# A nanobody against a Paenibacillus DUF1858 protein

The surface covered by the nanobody combined two helical stretches with adjoining loops. It offered exposed backbone, a small hydrophobic patch, and a run of acidic side chains ending at an arginine. It belonged to a DUF1858 domain-containing protein from Paenibacillus, of which the sequence below may be a single domain.

Target: MNKTLDLTKTVFDLCATDPEIIRIMQSLGFEQIANPVLLNTAGRIMTIPRGAKARGIDMDVIMDTFEREGYHVIGKEGNRNE

Starting nanobody: QVQLVETGGGLVQPGGSLRLSCTASGFTISNKGLTWYRQAPGKQRELVAVIYRKENNKNYTDSVRGRFTISRDNTKNMVYLQMNSLKPEDTAVYYCNVANIKSWGQGTQVTVSS

Structure prediction before any mutation:
Amino acid sequence: MNKTLDLTKTVFDLCATDPEIIRIMQSLGFEQIANPVLLNTAGRIMTIPRGAKARGIDMDVIMDTFEREGYHVIGKEGNRNE
Amino acid sequence: QVQLVETGGGLVQPGGSLRLSCTASGFTISNKGLTWYRQAPGKQRELVAVIYRKENNKNYTDSVRGRFTISRDNTKNMVYLQMNSLKPEDTAVYYCNVANIKSWGQGTQVTVSS
């Protein structure tokens, strides 16, 4: 079964479904993602694209990193059929 | 042709240092995020360090934080990984990459052994 990263989901929902996402996101600069208080509060309304913009983290690097980890990335910014 | 070539690996004792270099040709790195990965025998490839387009914005996997430093020289079209306080667990083939390039280079072998 293919692993899926749905960028429209909240950070909380993603991390609850697949804890490996926590490890990968921390390595990319999302240091607060492992903080359970913040995950249960801000994380319930934050998405990866919104968090990346706030931290100056390149979305193309995030998507590429997850693809290299075997994830099928959906819900991309612009969500275009190209 | 677009290419990323890793150099600078070698055999080093625990506690030693190495500096890896990644030379880009066929494109410029100045507005791109760049990543170092490593793969030890029998393990999955893992992200080690990332440097984003904003120069001050870098991050590292926890096992290397405080020991490794990623940097770039846009005028030379090169990316570096300074590795200090090396441990046997750092033994791996190291690769650099950029988001739009899906292939892997040959990598450079780092071996940390007594």
């Amino acid at each position: 079964m293919n692993k899926t990263l749905d960028l429209t989901k909240t950070v909380f929902d993603l991390c609850a479904t697949d804890p490996e996402i926590i490890r990968i996101m921390q390595s990319l600069g999302f240091e607060q993602i492992a903080n359970p208080v913040l995950l249960n509060t801000a994380g319930r309304i934050m998405t990866i694209p919104r968090g990346a913009k706030a931290r100056g983290i390149d979305m193309d690097v995030i998507m590429d990193t997850f693809e290299r980890e075997g994830y099928h990335v959906i819900g991309k910014e612009g969500n275009r059929n190209e | 042709q677009v290419q990323l070539v890793e150099t600078g690996g070698g055999l080093v004792q625990p506690g030693g240092s190495l500096r890896l270099s990644c030379t880009a040709s066929g494109f410029t790195i100045s507005n791109k995020g760049l990543t170092w990965y490593r793969q030890a025998p029998g393990k999955q490839r893992e992200l080690v360090a990332v440097i984003y387009r904003k120069e001050n914005n870098k991050n590292y996997t926890d096992s290397v934080r405080g020991r490794f430093t990623i940097s770039r020289d846009n005028t030379k079209n090169m990316v570096y990984l300074q590795m200090n306080s090396l441990k046997p667990e750092d033994t791996a083939v190291y690769y650099c990459n950029v988001a739009n390039i899906k292939s892997w280079g040959q990598g450079t072998q780092v071996t940390v052994s007594s």

All structures and changes in binding came from computation, not experiment. Residues are numbered sequentially along each chain, without an antibody numbering scheme. Each variant was made from, and compared with, the best design so far, called the current lead.

## Side chains of CDR2 and CDR3

The first variant was Y52→V + N59→T, both in CDR2. Y52 had hydrogen-bonded to the backbone of target L28 and lain against I57, D58 and V61. Binder N59 had bonded to the backbone of target Q26 and S27 and touched S27, L28 and G29. The variant scored far below the starting design, and the model could not place it reliably. Shorter, branched side chains may have failed to reach these partners, though the two edits could not be separated.

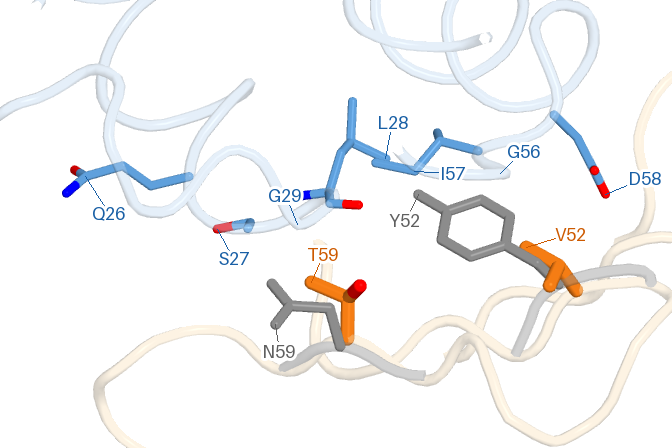
Y52→V + N59→T overlaid on the lead's pose by target Q26–G29 and G56–D58, with old side chains gray, new ones orange and target residues blue. Only one of the repeated predictions is pictured each time, with dashes for its possible hydrogen bonds; the description keeps to bonds found in a majority of the models.

K102→D reversed the charge of a CDR3 lysine that formed salt bridges with target D64 and E67. Predicted affinity decreased sharply, and no dependable complex emerged. An aspartate facing these carboxylates probably turned attraction into repulsion.

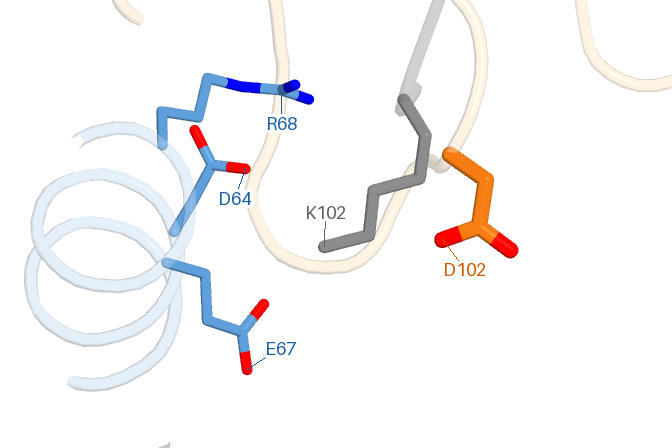
K102→D near target D64, E67 and R68.

Y52→R + A99→G changed the tyrosine at target L28 and V61, along with a CDR3 alanine resting on target D60 and D64. By the model, this variant was much less likely to bind, and its position was uncertain. Arginine may have suited the hydrophobic patch poorly, or glycine may have loosened CDR3.

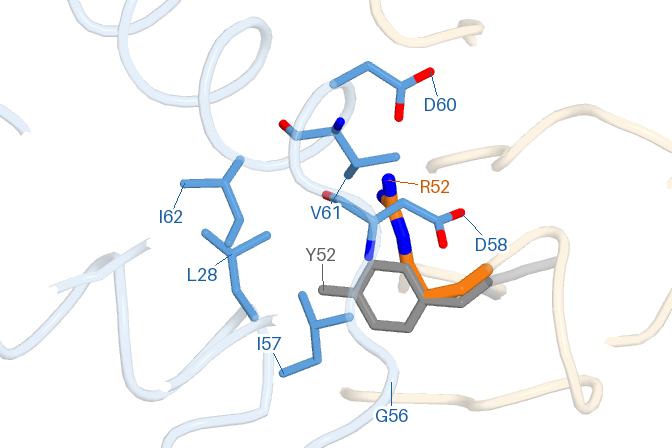
Y52→R overlaid on the lead's pose near target L28, I57, D58 and V61.

Y52→N + R53→S paired another tyrosine replacement with an edit to R53, which held target D58 through a backbone hydrogen bond, close contact and a salt bridge. The pair was predicted to be very harmful and gave no trustworthy structure. Both new side chains were small and polar, and probably covered less of the target loop.

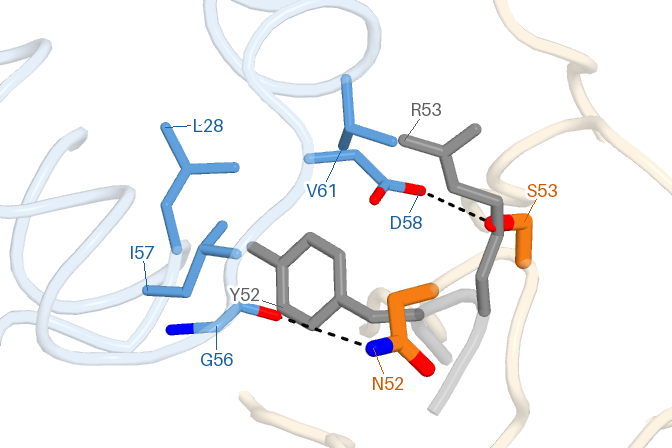
Y52→N + R53→S near target L28, I57, D58 and V61.

In A99→K + K102→W, a lysine replaced the alanine against target D60 and D64, and a tryptophan replaced the lysine paired with D64 and E67. The result was expected to be a far weaker binder, with no settled placement. The new lysine may have been too long for its site, and tryptophan could not form salt bridges.

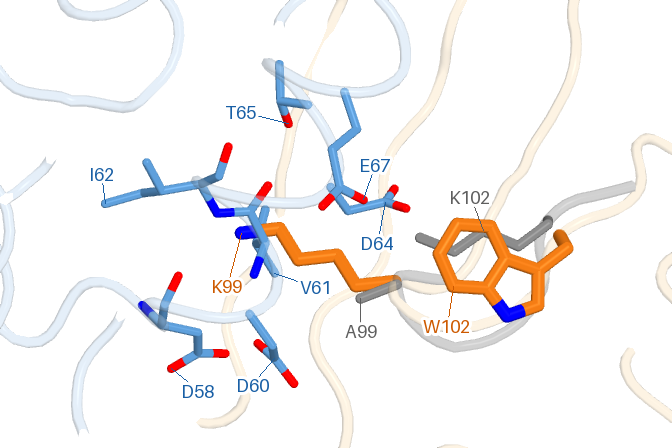
A99→K + K102→W overlaid on the lead's pose near target D60, V61, D64 and E67.

Y52→N alone removed the ring that lay on target I57, D58 and V61 and the hydroxyl directed toward L28. It scored far below the current lead, again without a reliable complex. This edit was therefore damaging even with R53 intact, probably because asparagine lacked the reach and surface of tyrosine.

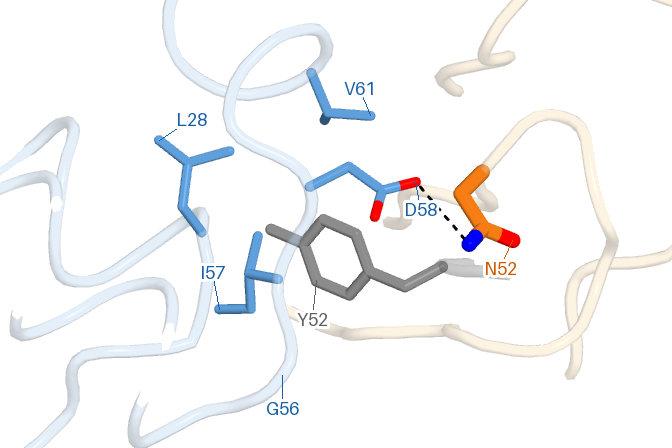
Y52→N near target L28, I57, D58 and V61.

## The CDR3 backbone at target R68

I101→V shortened a residue whose backbone hydrogen-bonded to target R68. The edit was predicted to be harmless but brought no gain, so the starting design remained the lead. Valine kept the bond, as would be expected of a main-chain contact.

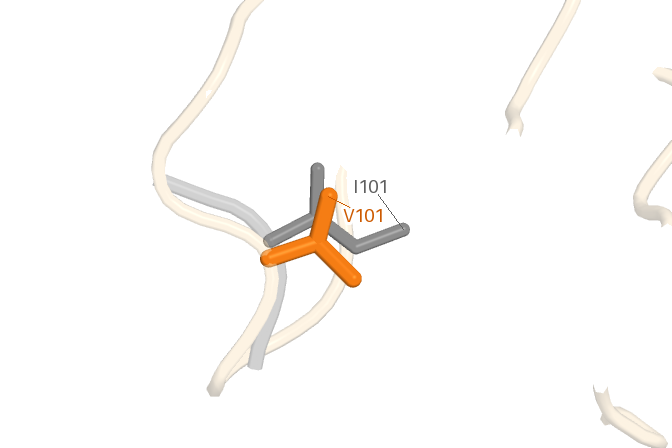
I101→V, with no target residue close enough to be drawn.

V98→L lengthened another residue that bonded to target R68 through its backbone. Predicted affinity fell steeply, and the nanobody could not be positioned with confidence. Contacts with the target did not explain this, but the valine side chain may have helped to maintain the shape of CDR3.

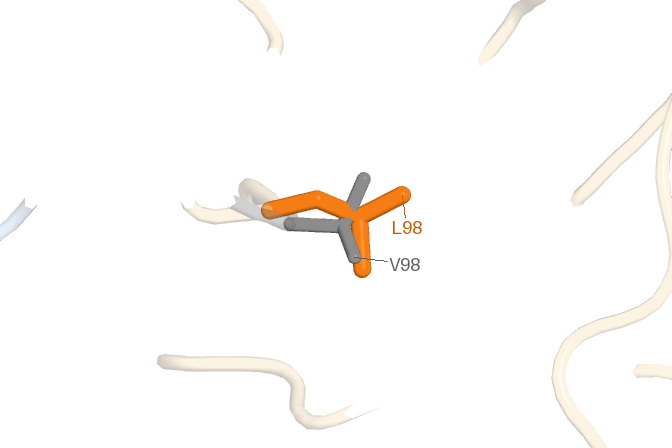
V98→L overlaid on the lead's pose, with no target residue close enough to be drawn.

## The surface around target D58 and V61

R53→K + N57→V altered the arginine salt-bridged to target D58 and an asparagine bonded to the backbone of target R55 and G56. This variant was more likely to bind, by the model, and became the current lead. K53 kept the backbone bond and close contact with D58 but formed no salt bridge, while binder V57 only grazed target R55, G56 and I57. Binder K102 also lost its bridge to D64 in this structure. These losses did not explain the gain, but suggested that the lost bonds were dispensable.

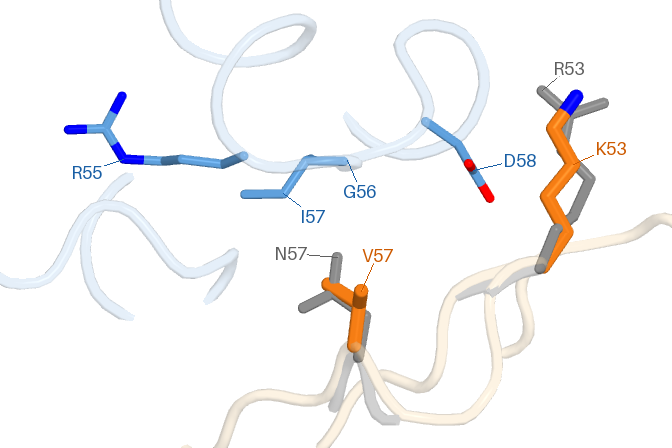
R53→K + N57→V near target R55, G56, I57 and D58.

A99→P + I101→V combined an edit at the alanine on target D60 and D64 with the earlier shortening of a residue bonded to R68. Predicted affinity increased, and both edits were carried forward. P99 reached target V61 as well as D60 and D64, and V101 kept its backbone bond. Since I101→V alone had been neutral in the starting design, proline was the likelier contributor, perhaps through a snug fit against the helix.

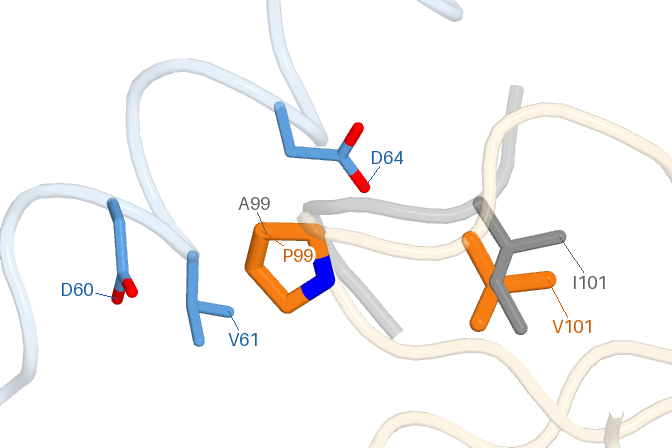
A99→P + I101→V near target D60, V61 and D64.

K53→H + K54→L replaced two CDR2 lysines, the first bonded to target D58 through its backbone and the second just brushing G56. The variant was expected to be a much weaker binder, and no credible arrangement was found. Removing positive charge beside an acidic surface was one possible cause, and distortion of the loop was another.

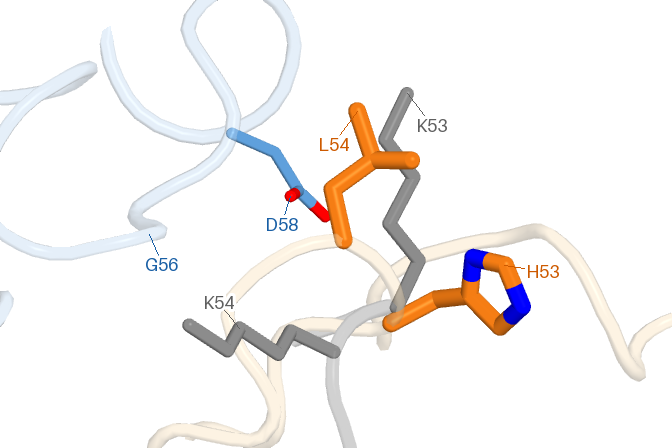
K53→H + K54→L overlaid on the lead's pose near target G56 and D58.

Y52→G deleted the side chain that bonded to target L28 and covered I57, D58 and V61. It scored below the current lead, though a complex was still modelled. G52 made only a faint contact with D58. Binder L47 and V50 now pressed on target L28, and framework Y37 bonded to target E69. The nanobody appeared to have shifted, which may have partly offset the loss of the ring.

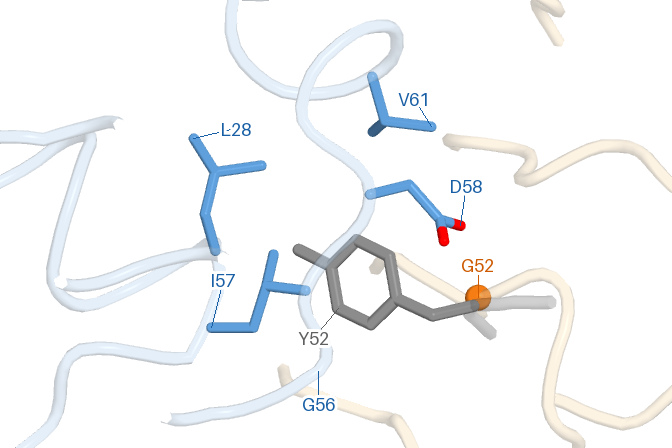
Y52→G near target L28, I57, D58 and V61.

## CDR3 along the acidic helix, and the neighbouring loops

N97→S shortened a CDR3 residue that lay against target R68 and hydrogen-bonded to it. The edit was predicted to be helpful, and the variant became the current lead. S97 lost that bond and touched D64 and R68 only lightly. No new bond accounted for the gain, but a smaller side chain may have let R68 settle against the CDR3 backbone.

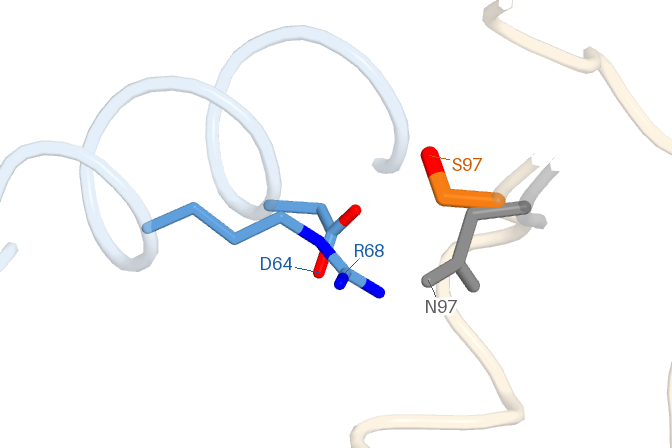
N97→S near target D64 and R68.

T35→I + S97→K enlarged two residues at the margin of contact, T35 of CDR1 near target V61 and S97 near D64 and R68. Predicted affinity decreased. I35 did pack against V61, and K97 formed a salt bridge with D64. However, binder V98 and V101 lost their backbone bonds to R68, and K102 lost its bridge to D64, which had returned in the lead. The added bulk probably displaced CDR3 and cost more than the new contacts supplied.

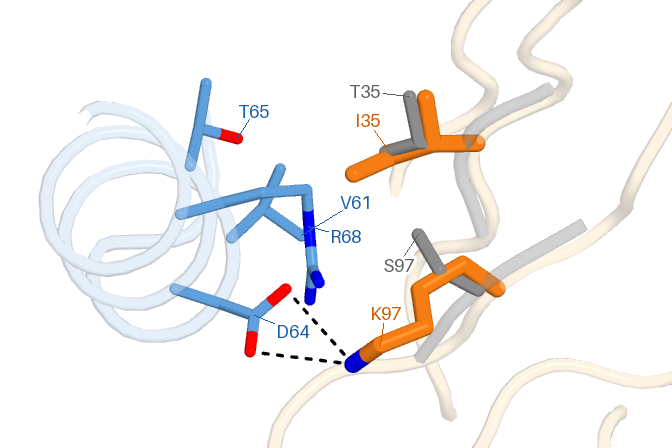
T35→I + S97→K near target V61, D64, T65 and R68.

G33→D + Y52→H changed a CDR1 glycine whose backbone by then bonded to target D58, together with the tyrosine spanning L28 to V61. The model rated this variant far less likely to bind and gave it no clear position. Aspartate may have repelled D58, and histidine may have been too short to stand in for tyrosine.

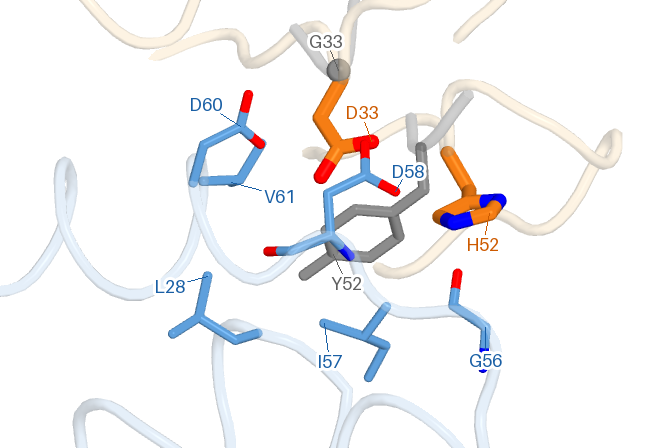
G33→D + Y52→H overlaid on the lead's pose near target L28, D58, D60 and V61.

Y52→F + S97→G removed the hydroxyl directed at the backbone of target L28 and the small side chain near D64 and R68. Together the edits were predicted to be strongly harmful. F52 lay against L28, I57, D58 and V61 without a hydrogen bond, and G97 only skimmed R68. Binder Y37 gained a bond to target T65, while L47 and N59 gained contacts with target L28 and S27, respectively. The missing hydroxyl may have mattered, but deleting the whole side chain had cost less in an earlier lead, so a more flexible CDR3 could also have contributed.

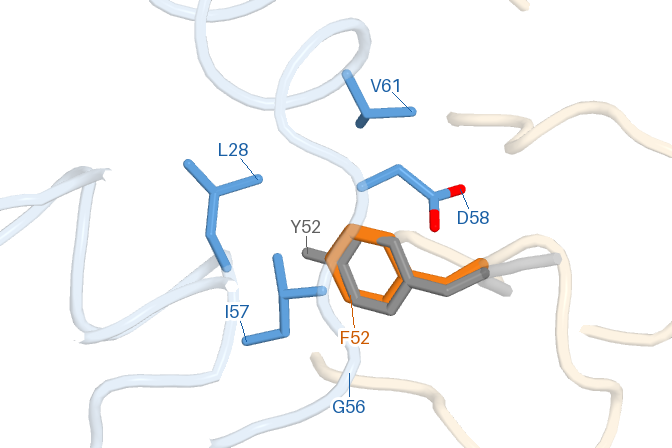
Y52→F near target L28, I57, D58 and V61.

V50→F + P99→K enlarged a CDR2 valine that loosely bordered target S27, L28 and V61, and replaced the proline on D60, V61 and D64. The variant scored far below the current lead and yielded no reliable structure. Either side chain could have crowded the interface. Lysine at 99 had again appeared in a poorly scoring variant despite the nearby acids, though it was never tested alone.

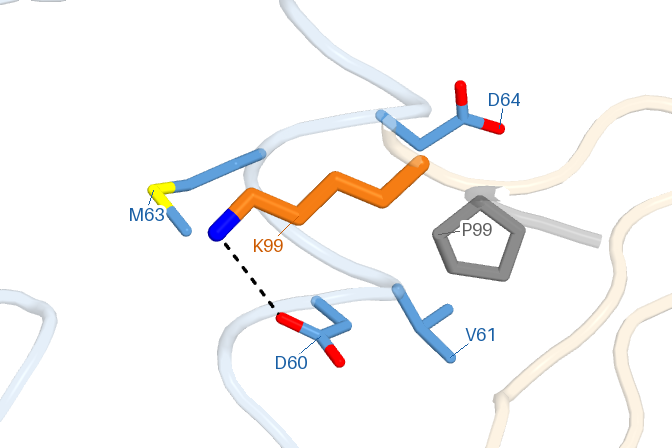
P99→K near target D60, V61, M63 and D64.

P99→S put a small polar residue in place of the proline against target D60, V61 and D64. Predicted affinity was essentially unchanged, and the lead kept its proline. S99 stayed against D60 and D64 and hydrogen-bonded to D60, but no longer packed on V61, and binder G33 lost its bond to D58. The gains and losses apparently balanced, suggesting that a compact side chain mattered more here than proline specifically.

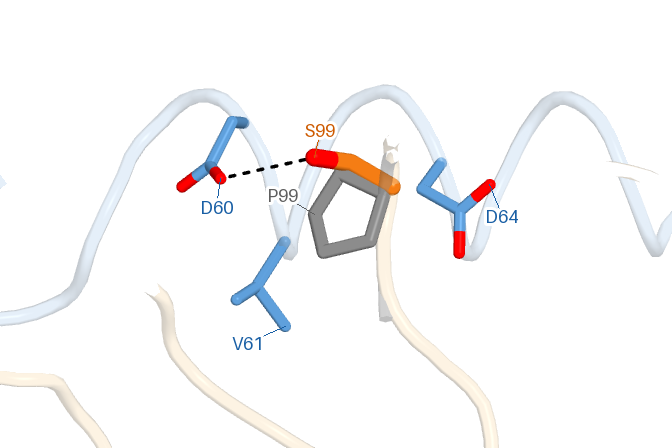
P99→S near target D60, V61 and D64.

## The interface as a whole

The best design carried R53→K + N57→V + N97→S + A99→P + I101→V. It was expected to be a far stronger binder than the starting nanobody, and its interface was modelled with confidence.

Final nanobody: QVQLVETGGGLVQPGGSLRLSCTASGFTISNKGLTWYRQAPGKQRELVAVIYKKENVKNYTDSVRGRFTISRDNTKNMVYLQMNSLKPEDTAVYYCSVPNVKSWGQGTQVTVSS

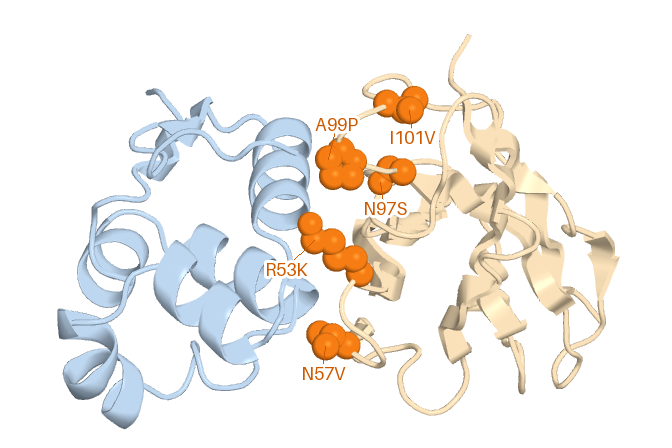
The final complex, with the target pale blue, the binder pale orange and side chains that differ from the start shown as orange spheres.

On the CDR2 side, the predictions favored tyrosine at binder position 52, covering target I57, D58 and V61 while bonding to the backbone of L28. Every variant that replaced it scored lower. Binder N59 and L47 held the stretch from target Q26 to G29, although neither was tested alone. Target D58 was met by the backbones of binder G33 and K53, with no need for a salt bridge from position 53, and valine was accommodated at binder position 57.

Along the acidic helix, the predictions favored a positive side chain at binder position 102, facing target D64 and E67, and compact ones at 97 (serine) and 99 (proline or serine). Target R68 was held by the backbones of binder V98 and V101, with framework Y37 and W104 against it. Position 98 preferred valine to leucine, whereas 101 accepted isoleucine or valine.

The predictions argued against replacing Y52, placing an acid at 102 or lengthening V98. Less certainly, because the edits came in pairs, they also disfavored an acid at 33, removal of the lysines at 53 and 54, and added bulk at 35, 50, 97 or 99.